The target is a bacterial acylphosphatase.

Target sequence: MTERQRRYFLVAGRVQGVGFRYFTRATACELGLGGFVRNRPDGLVEIEVEGEVVAMGEFEKAVRKGPPGARVETFTTEPRPLAASSPREFTIAV

Starting nanobody, numbered sequentially along the chain: QVQLVESGGGLVQAEGSLRLSCLVSGDISSIYGMGWYRQAPGKQREFVARIIALGYIDYADSVRGRFTISKDNSKKTLYLQMGSLQPEDTAVYYCRLRDRDEYWGQGTQVTVSS

In silico complex, binder last:
């Protein structure tokens, strides 16, 4: 049985308007993870993502690097309780 | 329909090189990821290398520094340049493409002799 986790990420830097949310969704879909990514009014990007632990590690590595147009300056993470039902999709939230 | 056709496999001596190609055909609206996976006899299919949208590249630790993934969008072709091949790299190599759906090729055999 494969271990699962859910995590919250808060990302600062040149991360809005540079394809970061699209990159995040593509990465989650590639790795079979569910959750969401959202731009915050204060210029940060927040992510909540859930899935198999190995895939979650690969996701974090990719997001810390970011796409070529982004520059991740600070990156914080914290655990979250698993959702009542496993999310089937990863969405870009408003 | 999306189809993936691998080529470039074969028999090669240890320390040799091969270049695999994966020709992508069909209607593709948006690609989230493309990559290579392999399956040795009696083992589960394992990740080798991938390109995620906007150019993020990742490798399995066992091939990092020896293999290079690349793509040519004009030729709709994904490549895997394999160097310093060892007998442990012997496997069927599969091309994978992820958009909204997941697509796999039929595989190409790579055999590395000692």

All structures and binding effects described here are computed predictions, not experimental measurements.

## Candidate 1: Y59T

What does Y59T, in the binder's CDR2, do to the starting design?

Result: The mutation is predicted to be deleterious. Neither version has a reliable placement on the target, so contacts cannot explain the difference. The starting design remains the parent, the best design so far.

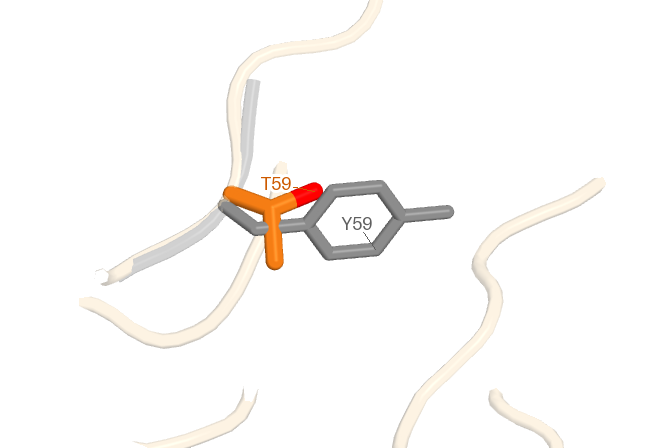
Y59T, with the old side chain gray and the new one orange; target residues, blue in close-ups, are too distant to appear here. Dashes in these pictures mark polar contacts in a single prediction; a bond that most other predictions lack is treated as absent in the text.

## Candidate 2: Y32K and D58N

Does the binder gain from Y32K in CDR1 together with D58N in CDR2?

Result: The pair is computed to be unfavorable and is set aside. It adds a positive charge and removes a negative one, but the binding geometry stays too uncertain to interpret.

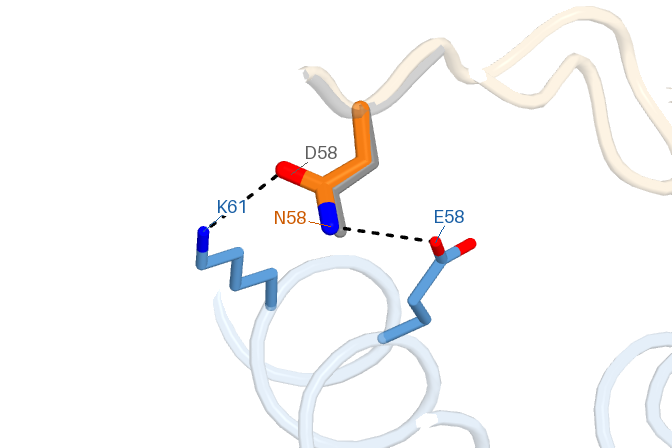
D58N near target E58 and K61.

## Candidate 3: G33K and R50F

What about G33K in CDR1 with R50F in CDR2?

Result: This candidate is predicted to be deleterious, and the parent stays. Glycine gives way to a long, charged side chain and arginine to an aromatic ring, with no dependable contacts to show which matters.

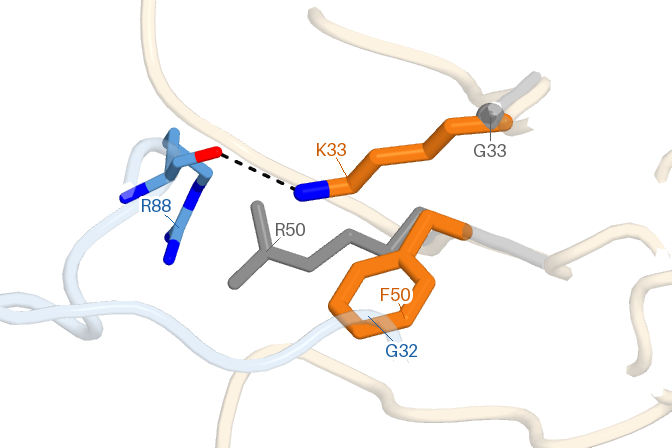
G33K and R50F with target G32 and R88.

## Candidate 4: S30L and Y56V

How does the binder fare with S30L in CDR1 and Y56V in CDR2?

Result: Together they are computed to be unfavorable, and neither is kept. Both replace hydroxyl-bearing side chains with aliphatic ones, but the docking remains unresolved and offers no explanation.

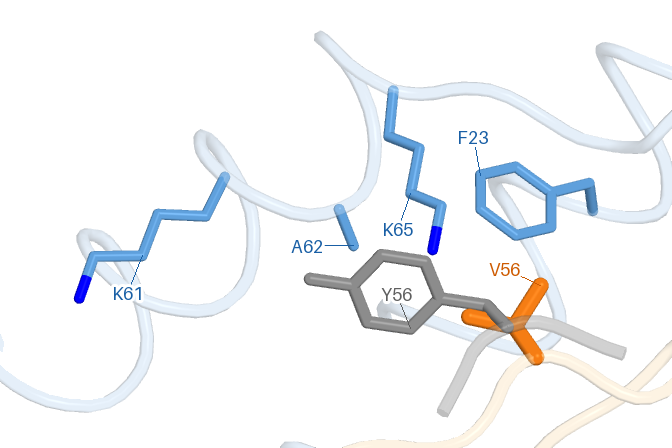
Y56V with target F23, K61, A62 and K65.

## Candidate 5: D58N and R96K

What happens when D58N is paired with R96K in CDR3?

Result: The combination is predicted to be beneficial and becomes the parent. The binder now takes a well-defined position, with its K96 forming a salt bridge to target E30 and its N58 grazing target F23 and A62. Lysine may suit this helical glutamate better than the bulkier arginine does, although neither mutation is tested alone.

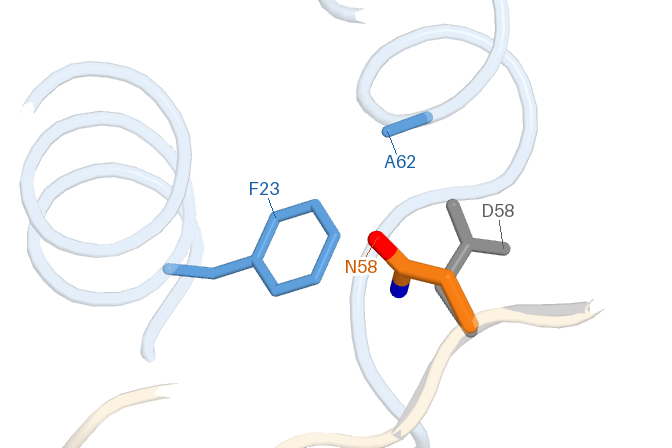
D58N beside target F23 and A62.

## Candidate 6: Y32F, G33I and L54R

What follows from Y32F and G33I in CDR1, plus L54R in CDR2?

Result: The trio is computed to be strongly unfavorable and is dropped. In the parent, binder Y32 rests on target C29, binder G33 brushes target E30, and binder L54 lies against target Y22. The candidate has no reliable placement. Isoleucine may crowd the glutamate, or arginine may be a poor substitute for leucine's nonpolar contact.

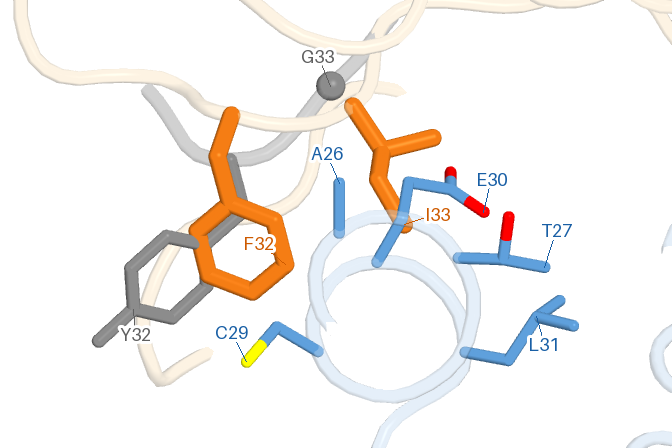
Y32F and G33I with target A26, T27, C29, E30 and L31.

## Candidate 7: N58Y and K96L

How do N58Y and K96L affect the parent?

Result: They are predicted to be strongly deleterious and are not retained. The defined binding geometry disappears. Leucine cannot reproduce the salt bridge from binder K96 to target E30, and tyrosine may be too large where binder N58 skims target F23 and A62. Either could account for the loss.

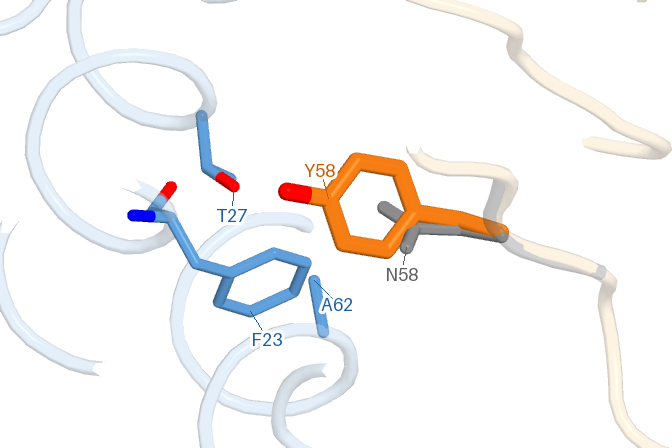
N58Y near target F23, T27 and A62.

## Candidate 8: K96H

What does K96H do on its own?

Result: This single mutation is computed to be strongly unfavorable, so the binder keeps K96. With histidine, the model no longer settles on a binding position. Being shorter than lysine and mostly uncharged at neutral pH, it probably cannot sustain the salt bridge to target E30.

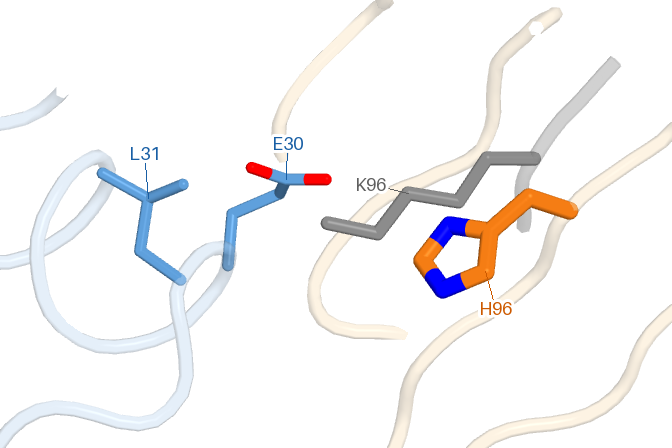
K96H beside target E30 and L31.

## Candidate 9: Y56F

What is the effect of Y56F, which removes a hydroxyl from CDR2?

Result: Y56F is computed to be favorable and joins the parent. The tyrosine contacts target F23, P67 and P68, whereas the phenylalanine sits against target Y22, F23 and P67. Binder I52 also gives up its contact with target F23. A wholly nonpolar ring plausibly fits this patch of aromatic rings and proline better.

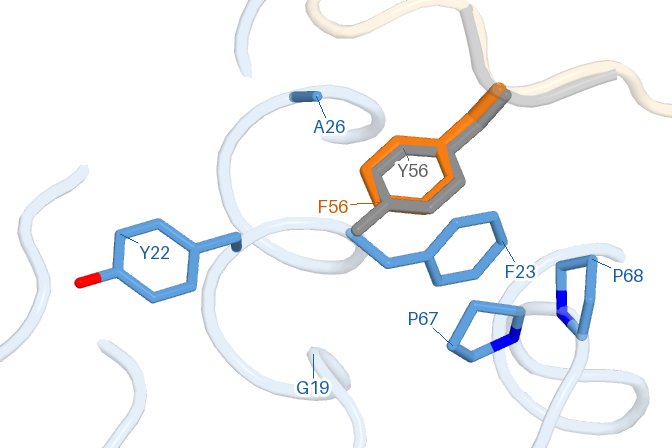
Y56F among target Y22, F23, P67 and P68.

## Candidate 10: L54A and R98M

How does the design respond to L54A in CDR2 and R98M in CDR3?

Result: The pair is predicted to be strongly deleterious, leaving the parent unchanged. There, binder L54 leans on target Y22, while binder R98 lies along target E30 and hydrogen-bonds to its backbone. The candidate cannot be placed reliably, perhaps because alanine has less reach, because methionine's side chain cannot donate that bond, or both.

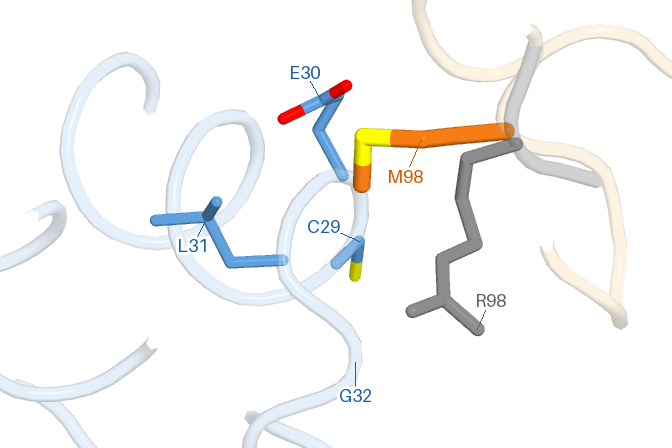
R98M with target C29, E30, L31 and G32.

## Candidate 11: I52L, N58L and R100K

What comes of I52L and N58L in CDR2, with R100K in CDR3?

Result: This set is computed to be strongly unfavorable and is discarded. In the parent, binder I52 nestles against target A26, T27 and E30, binder N58 meets target F23, and binder R100 has no persistent partner. The docking becomes uncertain after mutation. Altered shape at the two contacting positions is a plausible cause, but the effects are not separated.

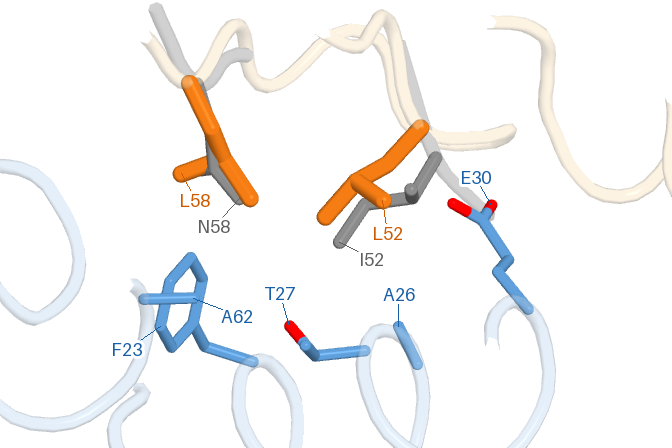
I52L and N58L with target F23, A26, T27, E30 and A62.

## Candidate 12: Y32K and E102L

What if Y32K is combined with E102L in CDR3?

Result: These mutations are predicted to be beneficial, and both carry forward. Binder K32 rests on target C29 as the tyrosine does, and binder position 102 makes no lasting contact either way. The contacts therefore leave the gain unexplained.

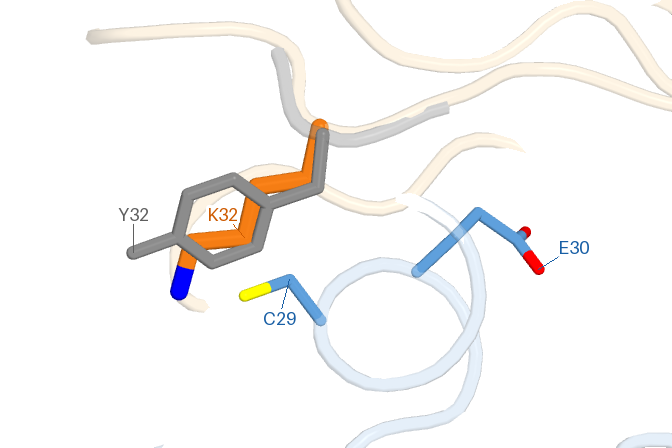
Y32K beside target C29 and E30.

## Candidate 13: Y59T

How does Y59T behave in the current parent?

Result: Here it is predicted to be neutral and is not adopted. Binder Y59 has no consistent contact, while T59 makes a backbone hydrogen bond with target K65. The added bond brings no clear computed advantage.

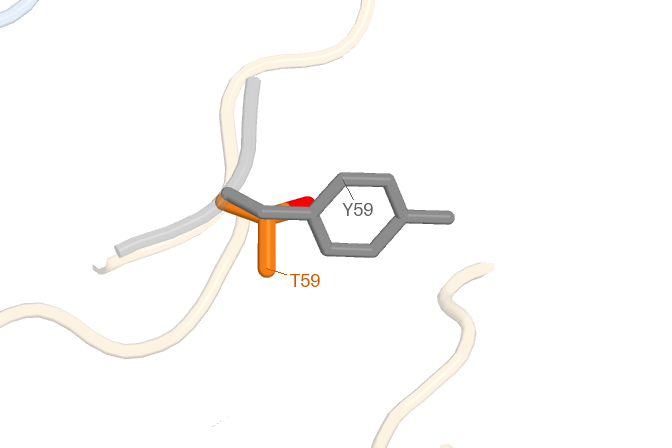
Y59T, with no target residue near enough to be drawn.

## Candidate 14: I52F, L54V and F56Y

What do I52F, L54V and F56Y do together in CDR2?

Result: The combination is computed to be strongly unfavorable, and the parent stands. The original side chains cover target Y22, F23, A26, T27, E30 and P67, while the candidate lacks a dependable position. F56Y reverses an earlier predicted gain. In addition, binder F52 may crowd the helix and binder V54 may fall short of target Y22.

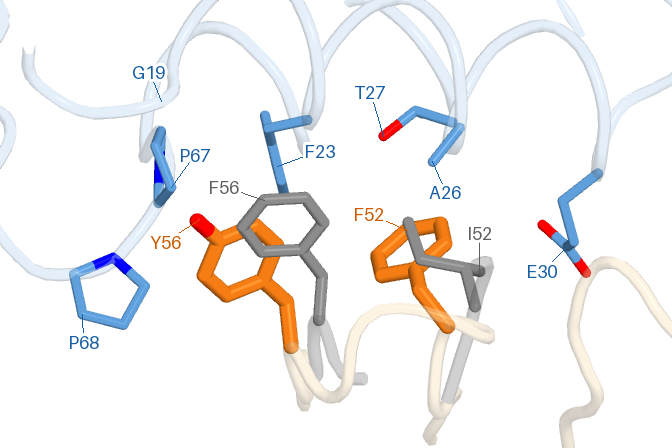
I52F and F56Y with target F23, A26, T27, E30 and P67.

## Candidate 15: R98F

What happens when R98F places an aromatic ring in CDR3?

Result: R98F is predicted to be strongly deleterious and is rejected. Binder R98 hydrogen-bonds to the backbone of target E30 and lies against target E30 and G32. Phenylalanine leaves the binding geometry unresolved, possibly because its ring has no donor for that bond.

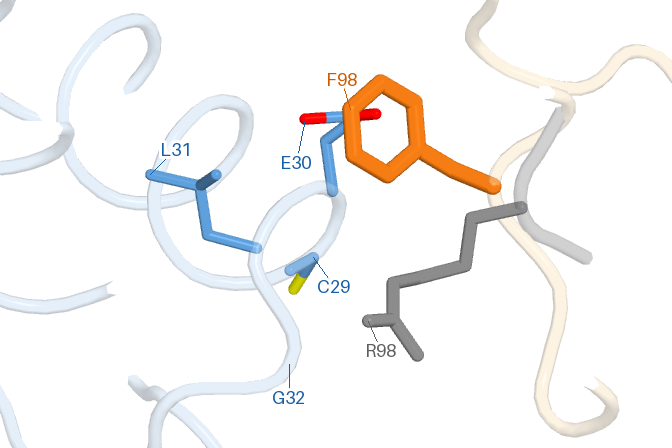
R98F near target C29, E30, L31 and G32.

## Candidate 16: R98L

And R98L, with an aliphatic side chain at the same position?

Result: It too is computed to be strongly unfavorable, so arginine stays. The contacts with target E30 and G32 give way to an uncertain placement. Together with R98F, this suggests that nonpolar bulk cannot replace arginine's hydrogen bonding, reach or charge.

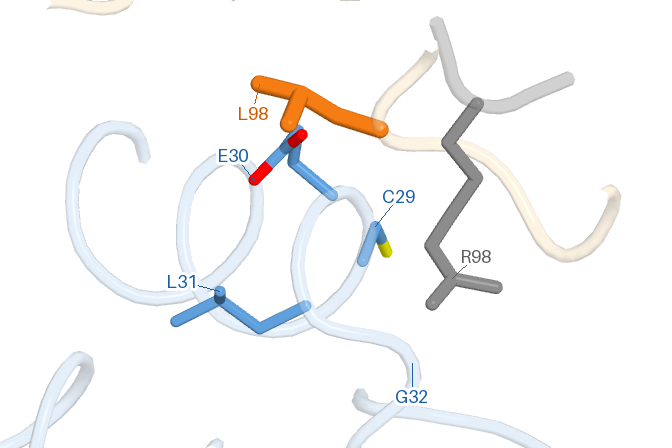
R98L near target C29, E30, L31 and G32.

## Candidate 17: L54V, F56R and R98P

How does a binder with L54V, F56R and R98P compare with the parent?

Result: The three are predicted to be strongly deleterious together, and none is kept. No trustworthy docking remains. Valine shortens the side chain facing target Y22, arginine brings charge to the patch around target F23 and P67, and proline removes the donor to the backbone of target E30. Any of these could contribute.

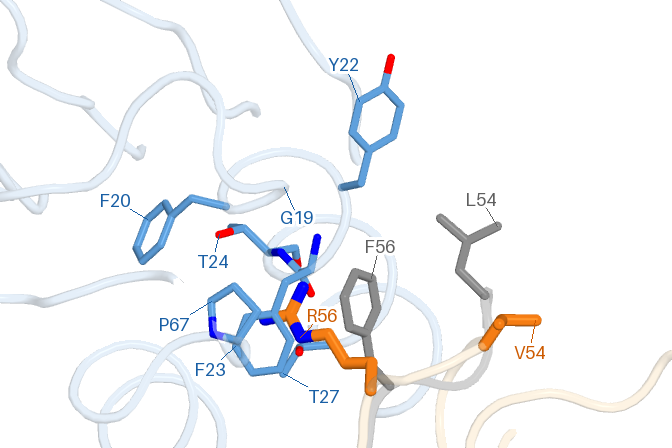
L54V and F56R with target G19, Y22, F23 and P67.

## Candidate 18: A53E, Y59T and D99T

What is the effect of A53E and Y59T in CDR2, with D99T in CDR3?

Result: The set is computed to be favorable and is carried forward. Binder A53 only grazes target A26, whereas E53 forms a salt bridge with target R25. Binder T59 again gains a backbone hydrogen bond with target K65, binder position 99 has no stable contact before or after, and binder N58 loses its contact with target F23. Since Y59T alone is predicted to be neutral in this parent, the new charge pair is a plausible source of the gain, though A53E is not tested separately.

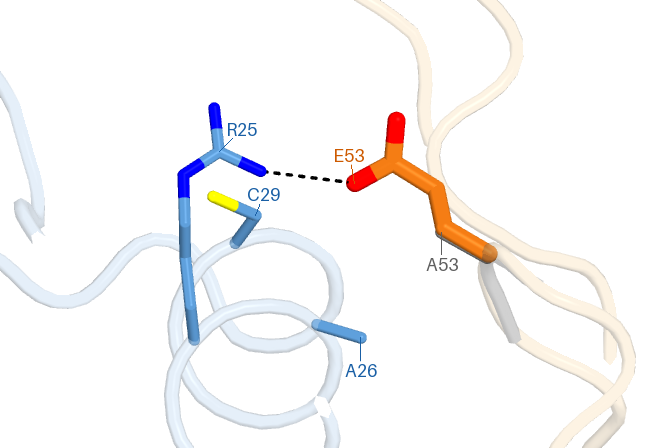
A53E with target R25, A26 and C29.

## The final design

Candidate 18 is the best design overall, carrying Y32K, A53E, Y56F, D58N, Y59T, R96K, D99T and E102L. Together these are predicted to be strongly beneficial relative to the start, and the interface is modelled with confidence.

Final sequence: QVQLVESGGGLVQAEGSLRLSCLVSGDISSIKGMGWYRQAPGKQREFVARIIELGFINTADSVRGRFTISKDNSKKTLYLQMGSLQPEDTAVYYCKLRTRDLYWGQGTQVTVSS

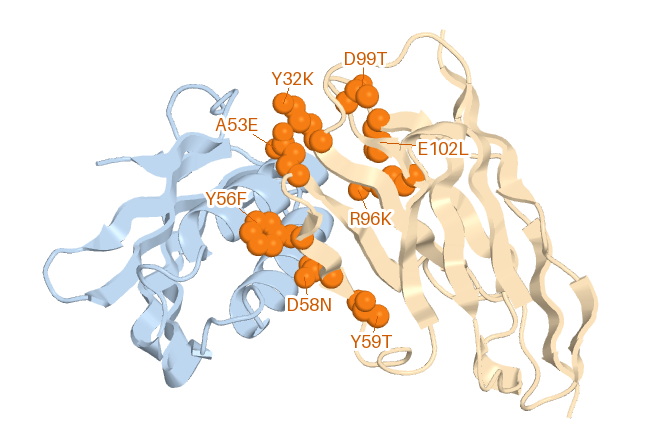
The final complex, with the target pale blue, the binder pale orange and side chains that differ from the start as orange spheres.

## What does this target want from a binder?

The predictions favor positive side chains around target E30. Binder K96 and R50 form salt bridges with it, and binder R98 hydrogen-bonds to its backbone. Binder R50 also pairs with target E58, which hydrogen-bonds to the binder's framework Y37. Acidic side chains meet the target's basic ones, with binder E53 at target R25 and framework D61 at target K65.

They also favor a nonpolar CDR2 surface: binder I52 against target A26, T27 and E30, binder L54 on target Y22, and binder F56, in preference to tyrosine, on target Y22, F23 and P67.

The clearest binder changes to avoid are histidine at 96 and phenylalanine or leucine at 98. Combinations that reshape binder I52 or L54 are also computed to be strongly unfavorable, although the share of each mutation is unknown.